Engineer: The target is the copper chaperone CopZ from an unclassified Desulfotomaculum, possibly just one domain of it, and the binder is a nanobody. Numbering is sequential along each chain, with no antibody scheme.

Target: MAGQQTISLKVSGMSSMHCRAAVQDALTGIAGVKFAEVNLDQGKATVVFDPEVATVDKMREAIKQSGFEVV

Starting nanobody: QVQLVESGGSLVQPGGSLRLSCAASGRITSDFIIGWFRQAPGKEREFVAAISLSTGSTNYADSAKGRFTLSRDNTKNTVYLQMNSLKPDDTAVYYCAAIDQSGDDVDGEVNTYWGQGTQVTVSS

Predicted starting complex, target first:
């Protein structure tokens, strides 16, 4: 699919639904991110994005600025 | 291998309703996210709605909120998109996607499977 890629990021430090919402909001706020879903039990964020617009480094940065660590 | 078959696309009048189905077969587990995306002619494919099979949590695009509802039938591995109050702007090919979240992969591309699409046309 042109303009779409899916990636999984391991995120530590998430312990509540507020953490999940914060990470999802931070990721979806990045230009080029189409969809983000955080799984608290697995400590994962799944992101569908346009790799010509959004980068994984920007995703990691957004998660870190929200107060969590990308492992 | 996962296969997805969309159905339910049709021509409807503005204000009408449709229910789309996405039947998933193959190695589907509770670690999957099943979602709907759509693509109108000359536009980029956009997210519509998704449901996590492990948690049942749903996410909707702003364009879908209040009008579209996801549901699932666990016994059939089928996800439905109920579309109400349809508008001409909803005209598109609707694609089902299955996103495999399984395993301990980190910072890696994960498998996404796509259906062939089902055409929805909203025309007066």
């Amino acid at each position: 699919m042109a303009g779409q890629q899916t990636i999984s990021l391991k995120v530590s430090g998430m312990s509540s639904m507020h953490c999940r919402a914060a990470v999802q909001d931070a990721l979806t706020g990045i230009a080029g991110v189409k969809f983000a879903e955080v799984n608290l039990d697995q400590g994962k964020a799944t992101v569908v994005f346009d790799p010509e617009v959004a980068t994984v480094d920007k995703m990691r940065e957004a998660i870190k600025q929200s107060g969590f660590e990308v492992v | 291998q996962v296969q997805l078959v969309e159905s339910g696309g049709s021509l409807v009048q503005p204000g009408g309703s449709l229910r789309l189905s996405c039947a998933a077969s193959g190695r589907i587990t509770s670690d999957f996210i099943i979602g709907w995306f759509r693509q109108a002619p000359g536009k980029e494919r956009e997210f519509v709605a998704a449901i996590s099979l492990s948690t049942g949590s749903t996410n909707y695009a702003d364009s879908a909120k209040g009008r579209f509802t996801l549901s699932r039938d666990n016994t059939k591995n089928t996800v439905y998109l109920q579309m109400n109050s349809l508008k001409p702007d909803d005209t598109a090919v609707y694609y089902c996607a299955a996103i495999d979240q399984s395993g301990d992969d980190v910072d890696g591309e994960v498998n996404t499977y796509w259906g062939q699409g089902t055409q929805v046309t909203v025309s007066s």

Where is the site?

Analyst: Mainly on the target's strands. The binder's CDR3 pairs with the backbone of target T6 and S8 and reaches K44 and T46. CDR1, CDR2 and the framework surround target F35, with E37 and helical R20 nearby. All structures here are modeled, and the binding outcomes are predictions drawn from them, not measurements.

Engineer: Each variant puts replacements into the best binder so far, the template. What does V106→F/N111→T do in CDR3?

Analyst: It is predicted to improve binding and becomes the template. Binder V106 touches only target K10, whereas phenylalanine spreads across S8, L9, K10 and K44. The lysines' hydrocarbon stems plausibly suit a ring, although binder G108 loses its backbone bond to target S8. Neither residue at 111 makes steady contact, but its contribution isn't isolated.

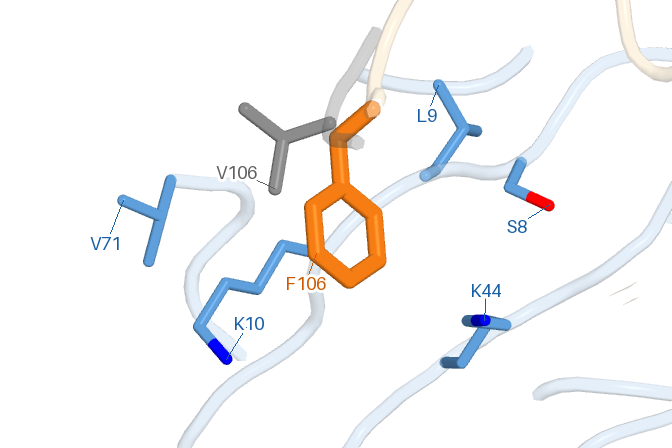
V106→F near target S8, L9, K10 and K44, with the old side chain gray, the new one orange and target residues blue. Each close-up shows one of several predicted models, with close polar atoms joined by dashes; the discussion ignores those that don't recur across predictions.

Engineer: And G108→Y/T112→L, also in CDR3?

Analyst: Computed binding goes down, with no reliable placement of the binder. In the template, G108 grazes target T6, I7 and S8, where tyrosine may be too bulky. Leucine cannot reproduce the threonine hydroxyl's bond to target T6. Either could matter.

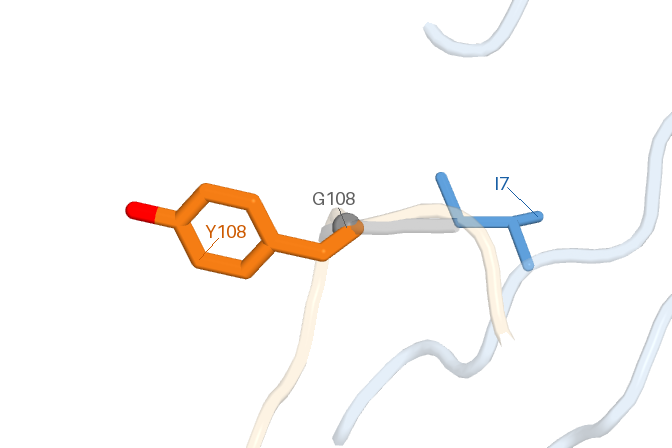
G108→Y beside target I7.

Engineer: What about S57→N in CDR2 with D107→V in CDR3?

Analyst: Predicted binding is about level, so the template stays. Binder 57 goes from hydrogen bonding with target R20 to resting against it. At 107, valine trades a backbone bond to target S8 and a salt bridge with R60 for contact with L9 and V56. Gains and losses may cancel.

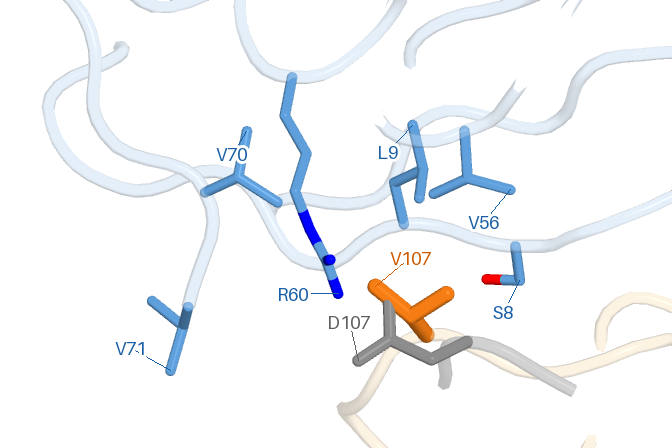
D107→V among target S8, L9, V56 and R60.

Engineer: How does F106→Y/T112→L fare?

Analyst: It is predicted to bind more weakly, and its geometry is too uncertain to read. Tyrosine adds a hydroxyl to the ring over target K10 and K44, while leucine removes the one that bonds to T6. T112→L now appears in both variants tried with it as a suspect, though never alone.

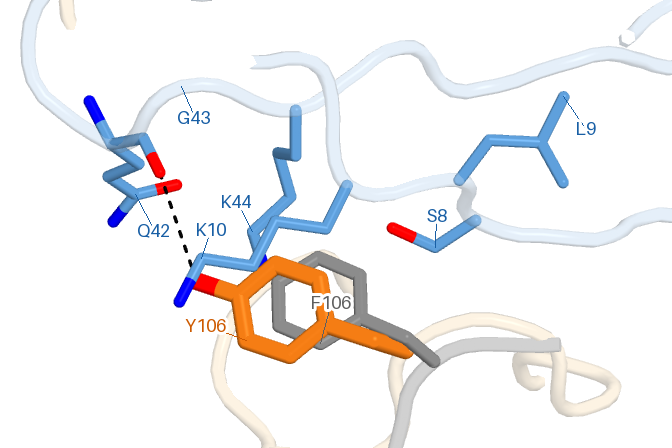
F106→Y near target S8, L9, K10 and K44.

Engineer: Take N59→L in CDR2 with Q101→R in CDR3.

Analyst: That is a predicted loss, again without a dependable complex. In the template, binder N59 hydrogen bonds to target E37, and Q101 to T46 and, through its backbone, K44. Leucine lacks a polar side chain, and arginine could bring unwelcome charge near K44.

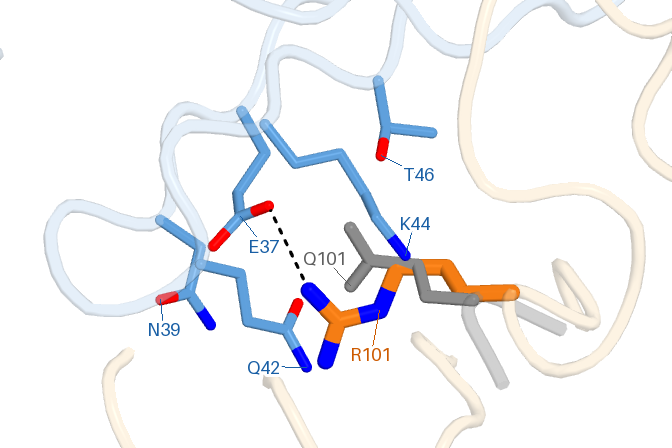
Q101→R near target E37, K44 and T46.

Engineer: What happens with Q101→M/F106→D?

Analyst: Computed binding falls sharply. No trustworthy arrangement emerges, so I can only infer why. Methionine lacks the amide that bonds to target T46, and aspartate gives up the ring's broad contact, even if its charge complements target K10 and K44.

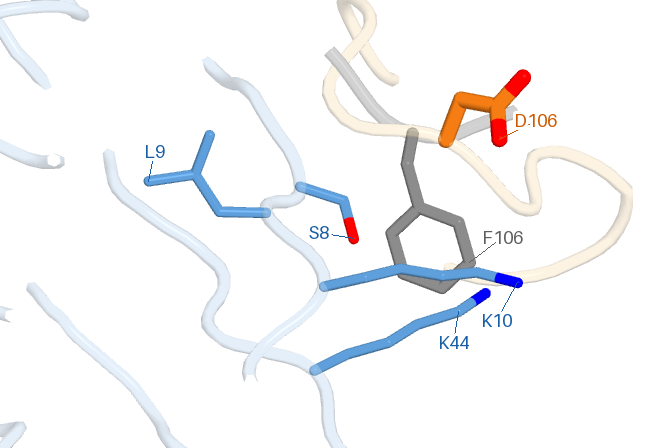
F106→D near target S8, L9, K10 and K44.

Engineer: And S54→R/S57→D, both in CDR2?

Analyst: This variant is predicted to bind more tightly and takes over as the template. Binder S54 only brushes target N39; arginine lies along it, forms a salt bridge with E37 and bonds to the V38 backbone. At 57, serine's hydrogen bond to target R20 gives way to a salt bridge, plus a bond to Q24. Matching each charge with its opposite plausibly outweighs the lost bridge between framework E44 and target K34.

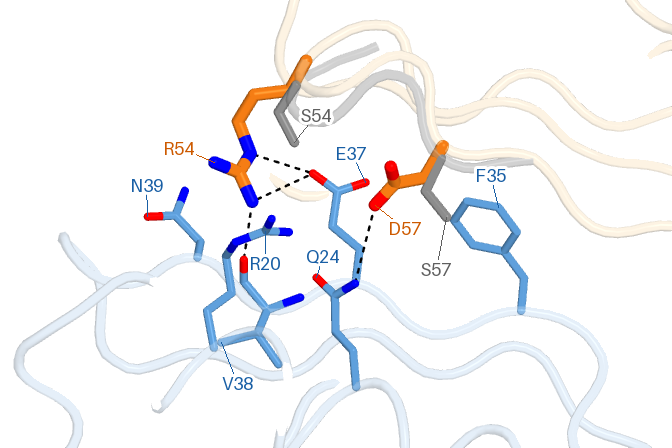
S54→R/S57→D near target R20, Q24, E37, V38 and N39, with the old binder laid onto the new pose.

Engineer: Back in CDR3, what about F106→A/D107→Y?

Analyst: It is predicted to impair binding. Alanine hardly reaches target S8 and K10, leaving the ring's patch uncovered. Tyrosine finds target L9, V70 and V71 but gives up the S8 backbone bond and the R60 bridge. The new contacts apparently don't repay those losses.

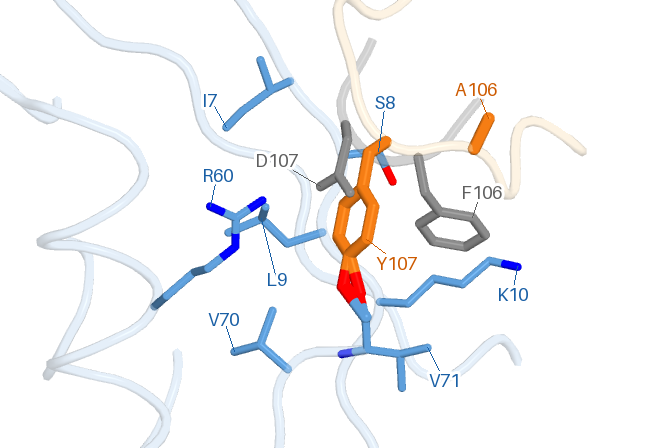
F106→A/D107→Y near target S8, L9, K10, R60, V70 and V71.

Engineer: How about R54→G with D105→N in CDR3?

Analyst: Computed binding drops. Glycine keeps none of the arginine's contacts with target E37, V38 and N39. Binder 105 just skims target S8 either way, which makes the missing arginine the likelier cause.

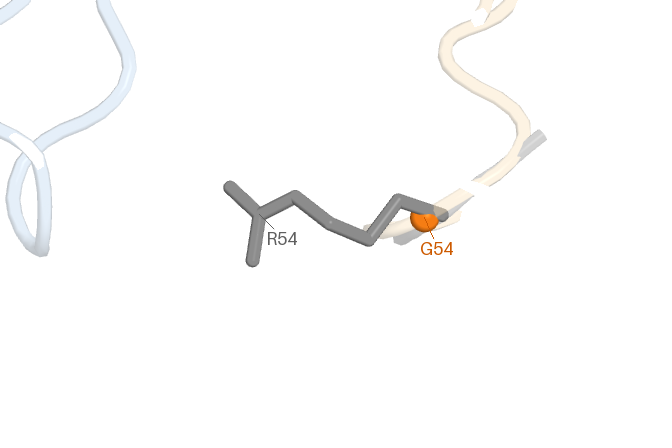
R54→G with the old binder laid onto the new pose and no target residue close enough to draw.

Engineer: What does F106→Y/D107→E give?

Analyst: Essentially no predicted change, and the template stands. Tyrosine covers the same target residues as phenylalanine. Glutamate keeps the S8 backbone bond and R60 bridge while adding contact with L9. Tyrosine's tolerance here strengthens the suspicion that T112→L caused the earlier loss.

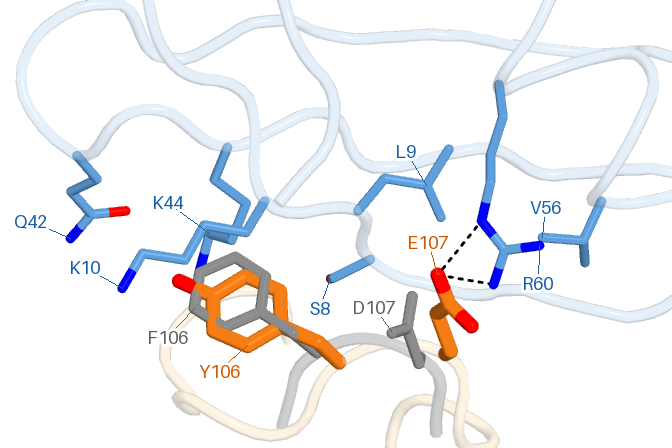
F106→Y/D107→E near target S8, L9, K10, K44 and R60.

Engineer: Consider S52→W in CDR2 with S102→A in CDR3.

Analyst: The result is a large predicted loss. Binder S52 sits against target F35 and hydrogen bonds to E37. Tryptophan instead meets N39 and Q42, and the binder shifts, suggesting too little room for it. Position 102 stays marginal to target Q42 and K44.

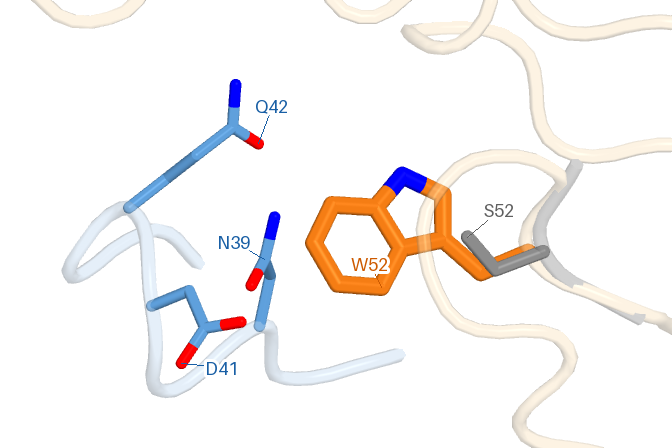
S52→W near target N39, D41 and Q42, with the old binder laid onto the new pose.

Engineer: And F106→S/D107→K?

Analyst: Weaker binding is predicted. Neither new residue holds steady contact with the target. Serine is probably too small to cover the K10 and K44 patch, and lysine puts a positive charge where aspartate paired with target R60.

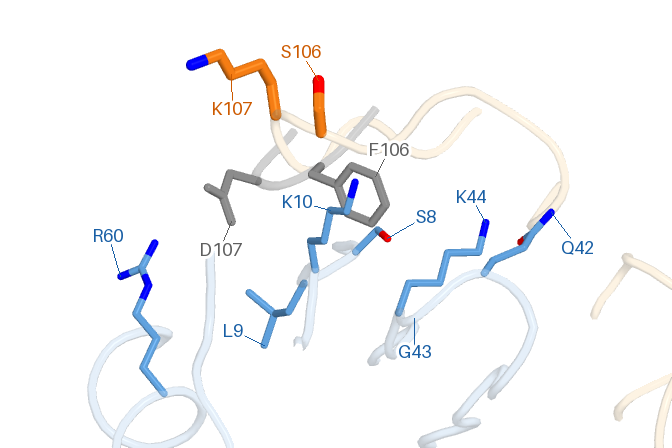
F106→S/D107→K near target S8, K10, K44 and R60.

Engineer: What about R54→F/Q101→M?

Analyst: It is predicted to impair binding severely. Phenylalanine only grazes target E37 and N39, without arginine's salt bridge or V38 bond. Methionine retains the backbone bond to target K44 and touches E37 and T46, but loses glutamine's hydrogen bonds to both. Nonpolar bulk seems a poor substitute on this polar surface.

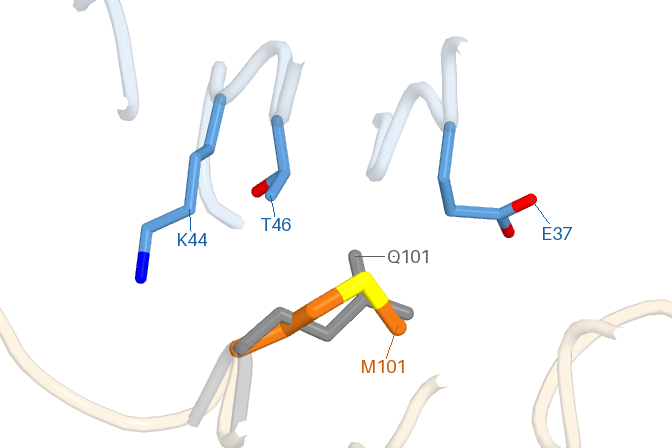
Q101→M beside target E37, K44 and T46.

Engineer: How does I33→V in CDR1 do with F106→W?

Analyst: Computed binding goes far down. Valine still contacts target F35, as isoleucine does. Tryptophan keeps target K10 and K44 but leaves S8 and L9, so the larger ring may fit less well. These modest changes don't fully explain so large a drop.

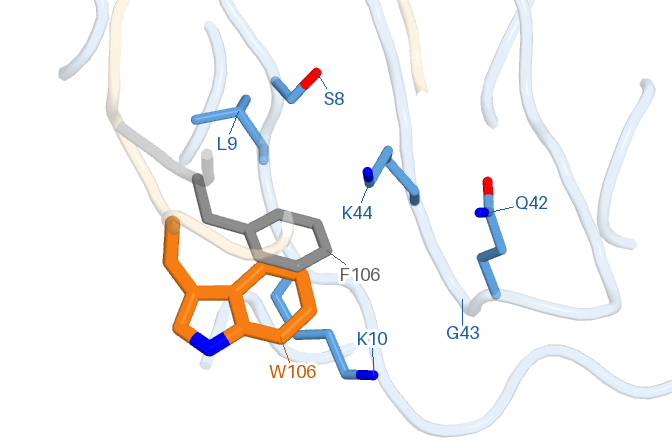
F106→W near target S8, L9, K10 and K44.

Engineer: And A50→G/D57→S in CDR2?

Analyst: This variant is predicted to bind much more weakly. Without alanine's methyl, binder 50 scarcely meets target F35, and binder S52 loses that contact too. Serine at 57 holds neither R20 nor Q24. A hydrophobic contact and a charge pair disappear together, so their costs can't be separated.

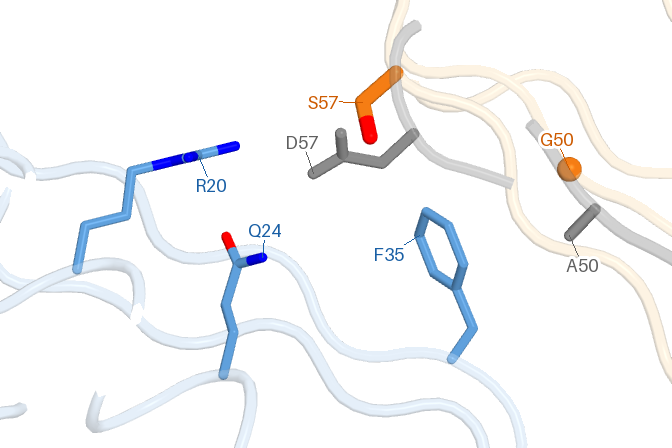
A50→G/D57→S near target R20, Q24 and F35.

Engineer: What comes of T55→S in CDR2 with D107→E?

Analyst: A predicted gain, making this the template. Binder T55 lies at the fringe of target R20 and E37, whereas serine hydrogen bonds to E37. Glutamate again preserves the S8 and R60 interactions and adds L9. Since D107→E alongside F106→Y changed little, serine may be the key, but neither replacement is tested alone.

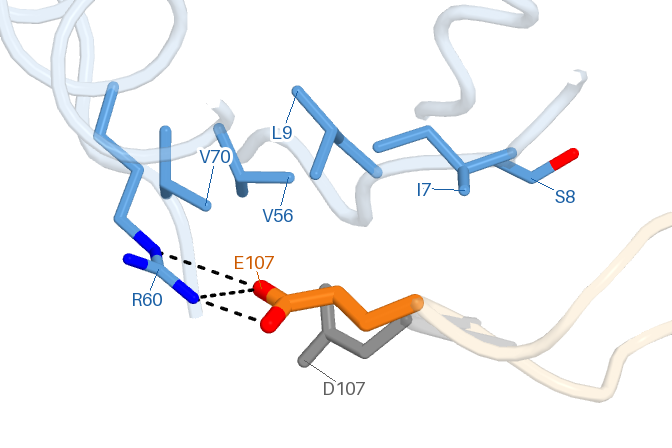
D107→E among target S8, L9, V56 and R60.

Engineer: What about S102→E/E107→Y?

Analyst: Computed binding declines steeply. Binder 102 goes from slight contact with target K44 to a hydrogen bond with Q42. Tyrosine, however, abandons the S8 bond and R60 bridge for K10, K44 and the Q42 backbone, while still touching L9. Binder F106 loses S8 and L9, and G103 its K44 bond, suggesting a disturbed loop.

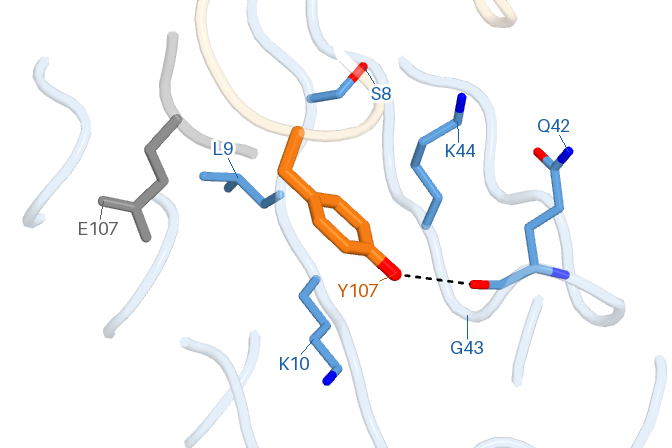
E107→Y near target L9, K10, Q42 and K44, with the old binder laid onto the new pose.

Engineer: And R54→Y with G103→E in CDR3?

Analyst: Binding is predicted to weaken. In this template, binder R54 bonds to the target's V38 backbone and touches N39, though it sits near like-charged R20. Tyrosine rests on E37 and N39 without that bond. Glutamate keeps glycine's backbone bond to target K44, so the contacts show no clear cost there.

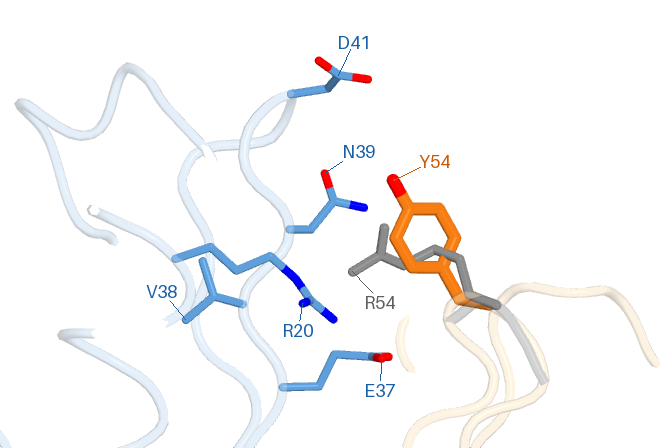
R54→Y near target R20, E37, V38 and N39.

Engineer: How does Q101→Y/E109→L turn out in CDR3?

Analyst: It brings a major predicted loss. Tyrosine makes only glancing contact, dropping glutamine's bonds to target E37, K44 and T46. Leucine touches target Q5 where glutamate hydrogen bonded to it. Both replacements remove polar links, which probably explains the decline.

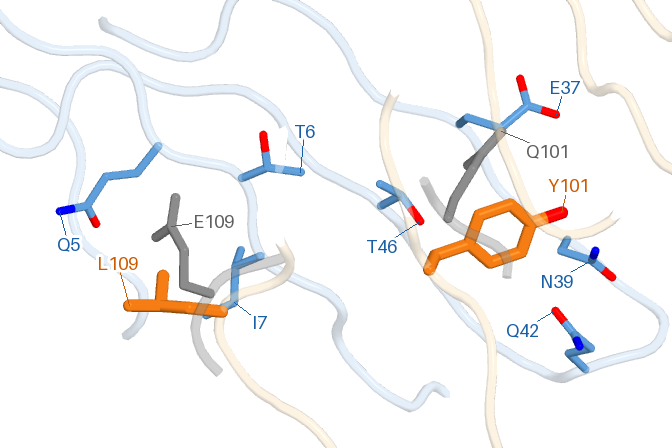
Q101→Y/E109→L near target Q5, E37, N39, Q42 and T46.

Engineer: Which design is best overall?

Analyst: The template carrying S54→R/T55→S/S57→D/V106→F/D107→E/N111→T. It is predicted to bind far more tightly than the start, with moderate confidence in the modeled interface.

Its sequence is: QVQLVESGGSLVQPGGSLRLSCAASGRITSDFIIGWFRQAPGKEREFVAAISLRSGDTNYADSAKGRFTLSRDNTKNTVYLQMNSLKPDDTAVYYCAAIDQSGDDFEGEVTTYWGQGTQVTVSS

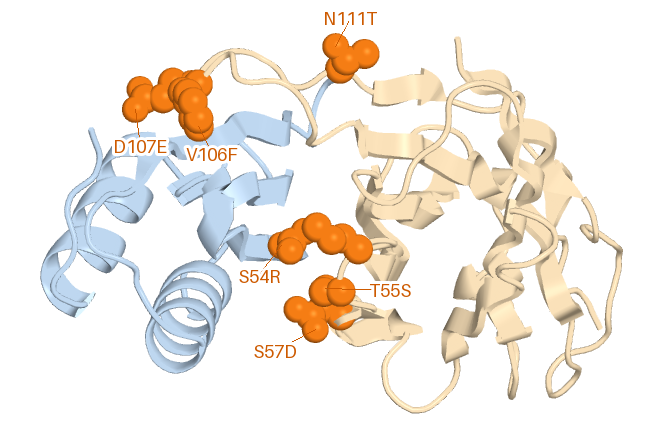
The final complex, with the target pale blue, the binder pale orange and side chains that differ from the start as orange spheres.

Engineer: So what does this target want from a binder?

Analyst: In CDR2, the predictions favor small residues at 50 and 52 against target F35, with serines at 52 and 55 bonding to E37. They favor arginine at 54, reaching the target's V38 backbone, and aspartate at 57, facing R20 and Q24.

In CDR3, they favor glutamine at 101 for target E37 and T46, and phenylalanine or tyrosine at 106 over K10 and K44. An acidic residue at 107 suits target R60, although valine is tolerated in one pairing. The backbone pairing of binder 107 and 110 with target S8 and T6 is worth preserving.

Because replacements come in pairs, individual blame is tentative. Still, the predictions argue against bulk at 52, losing the polar side chains at 54 and 101, small residues or tryptophan at 106, tyrosine or lysine at 107, and leucine at 112.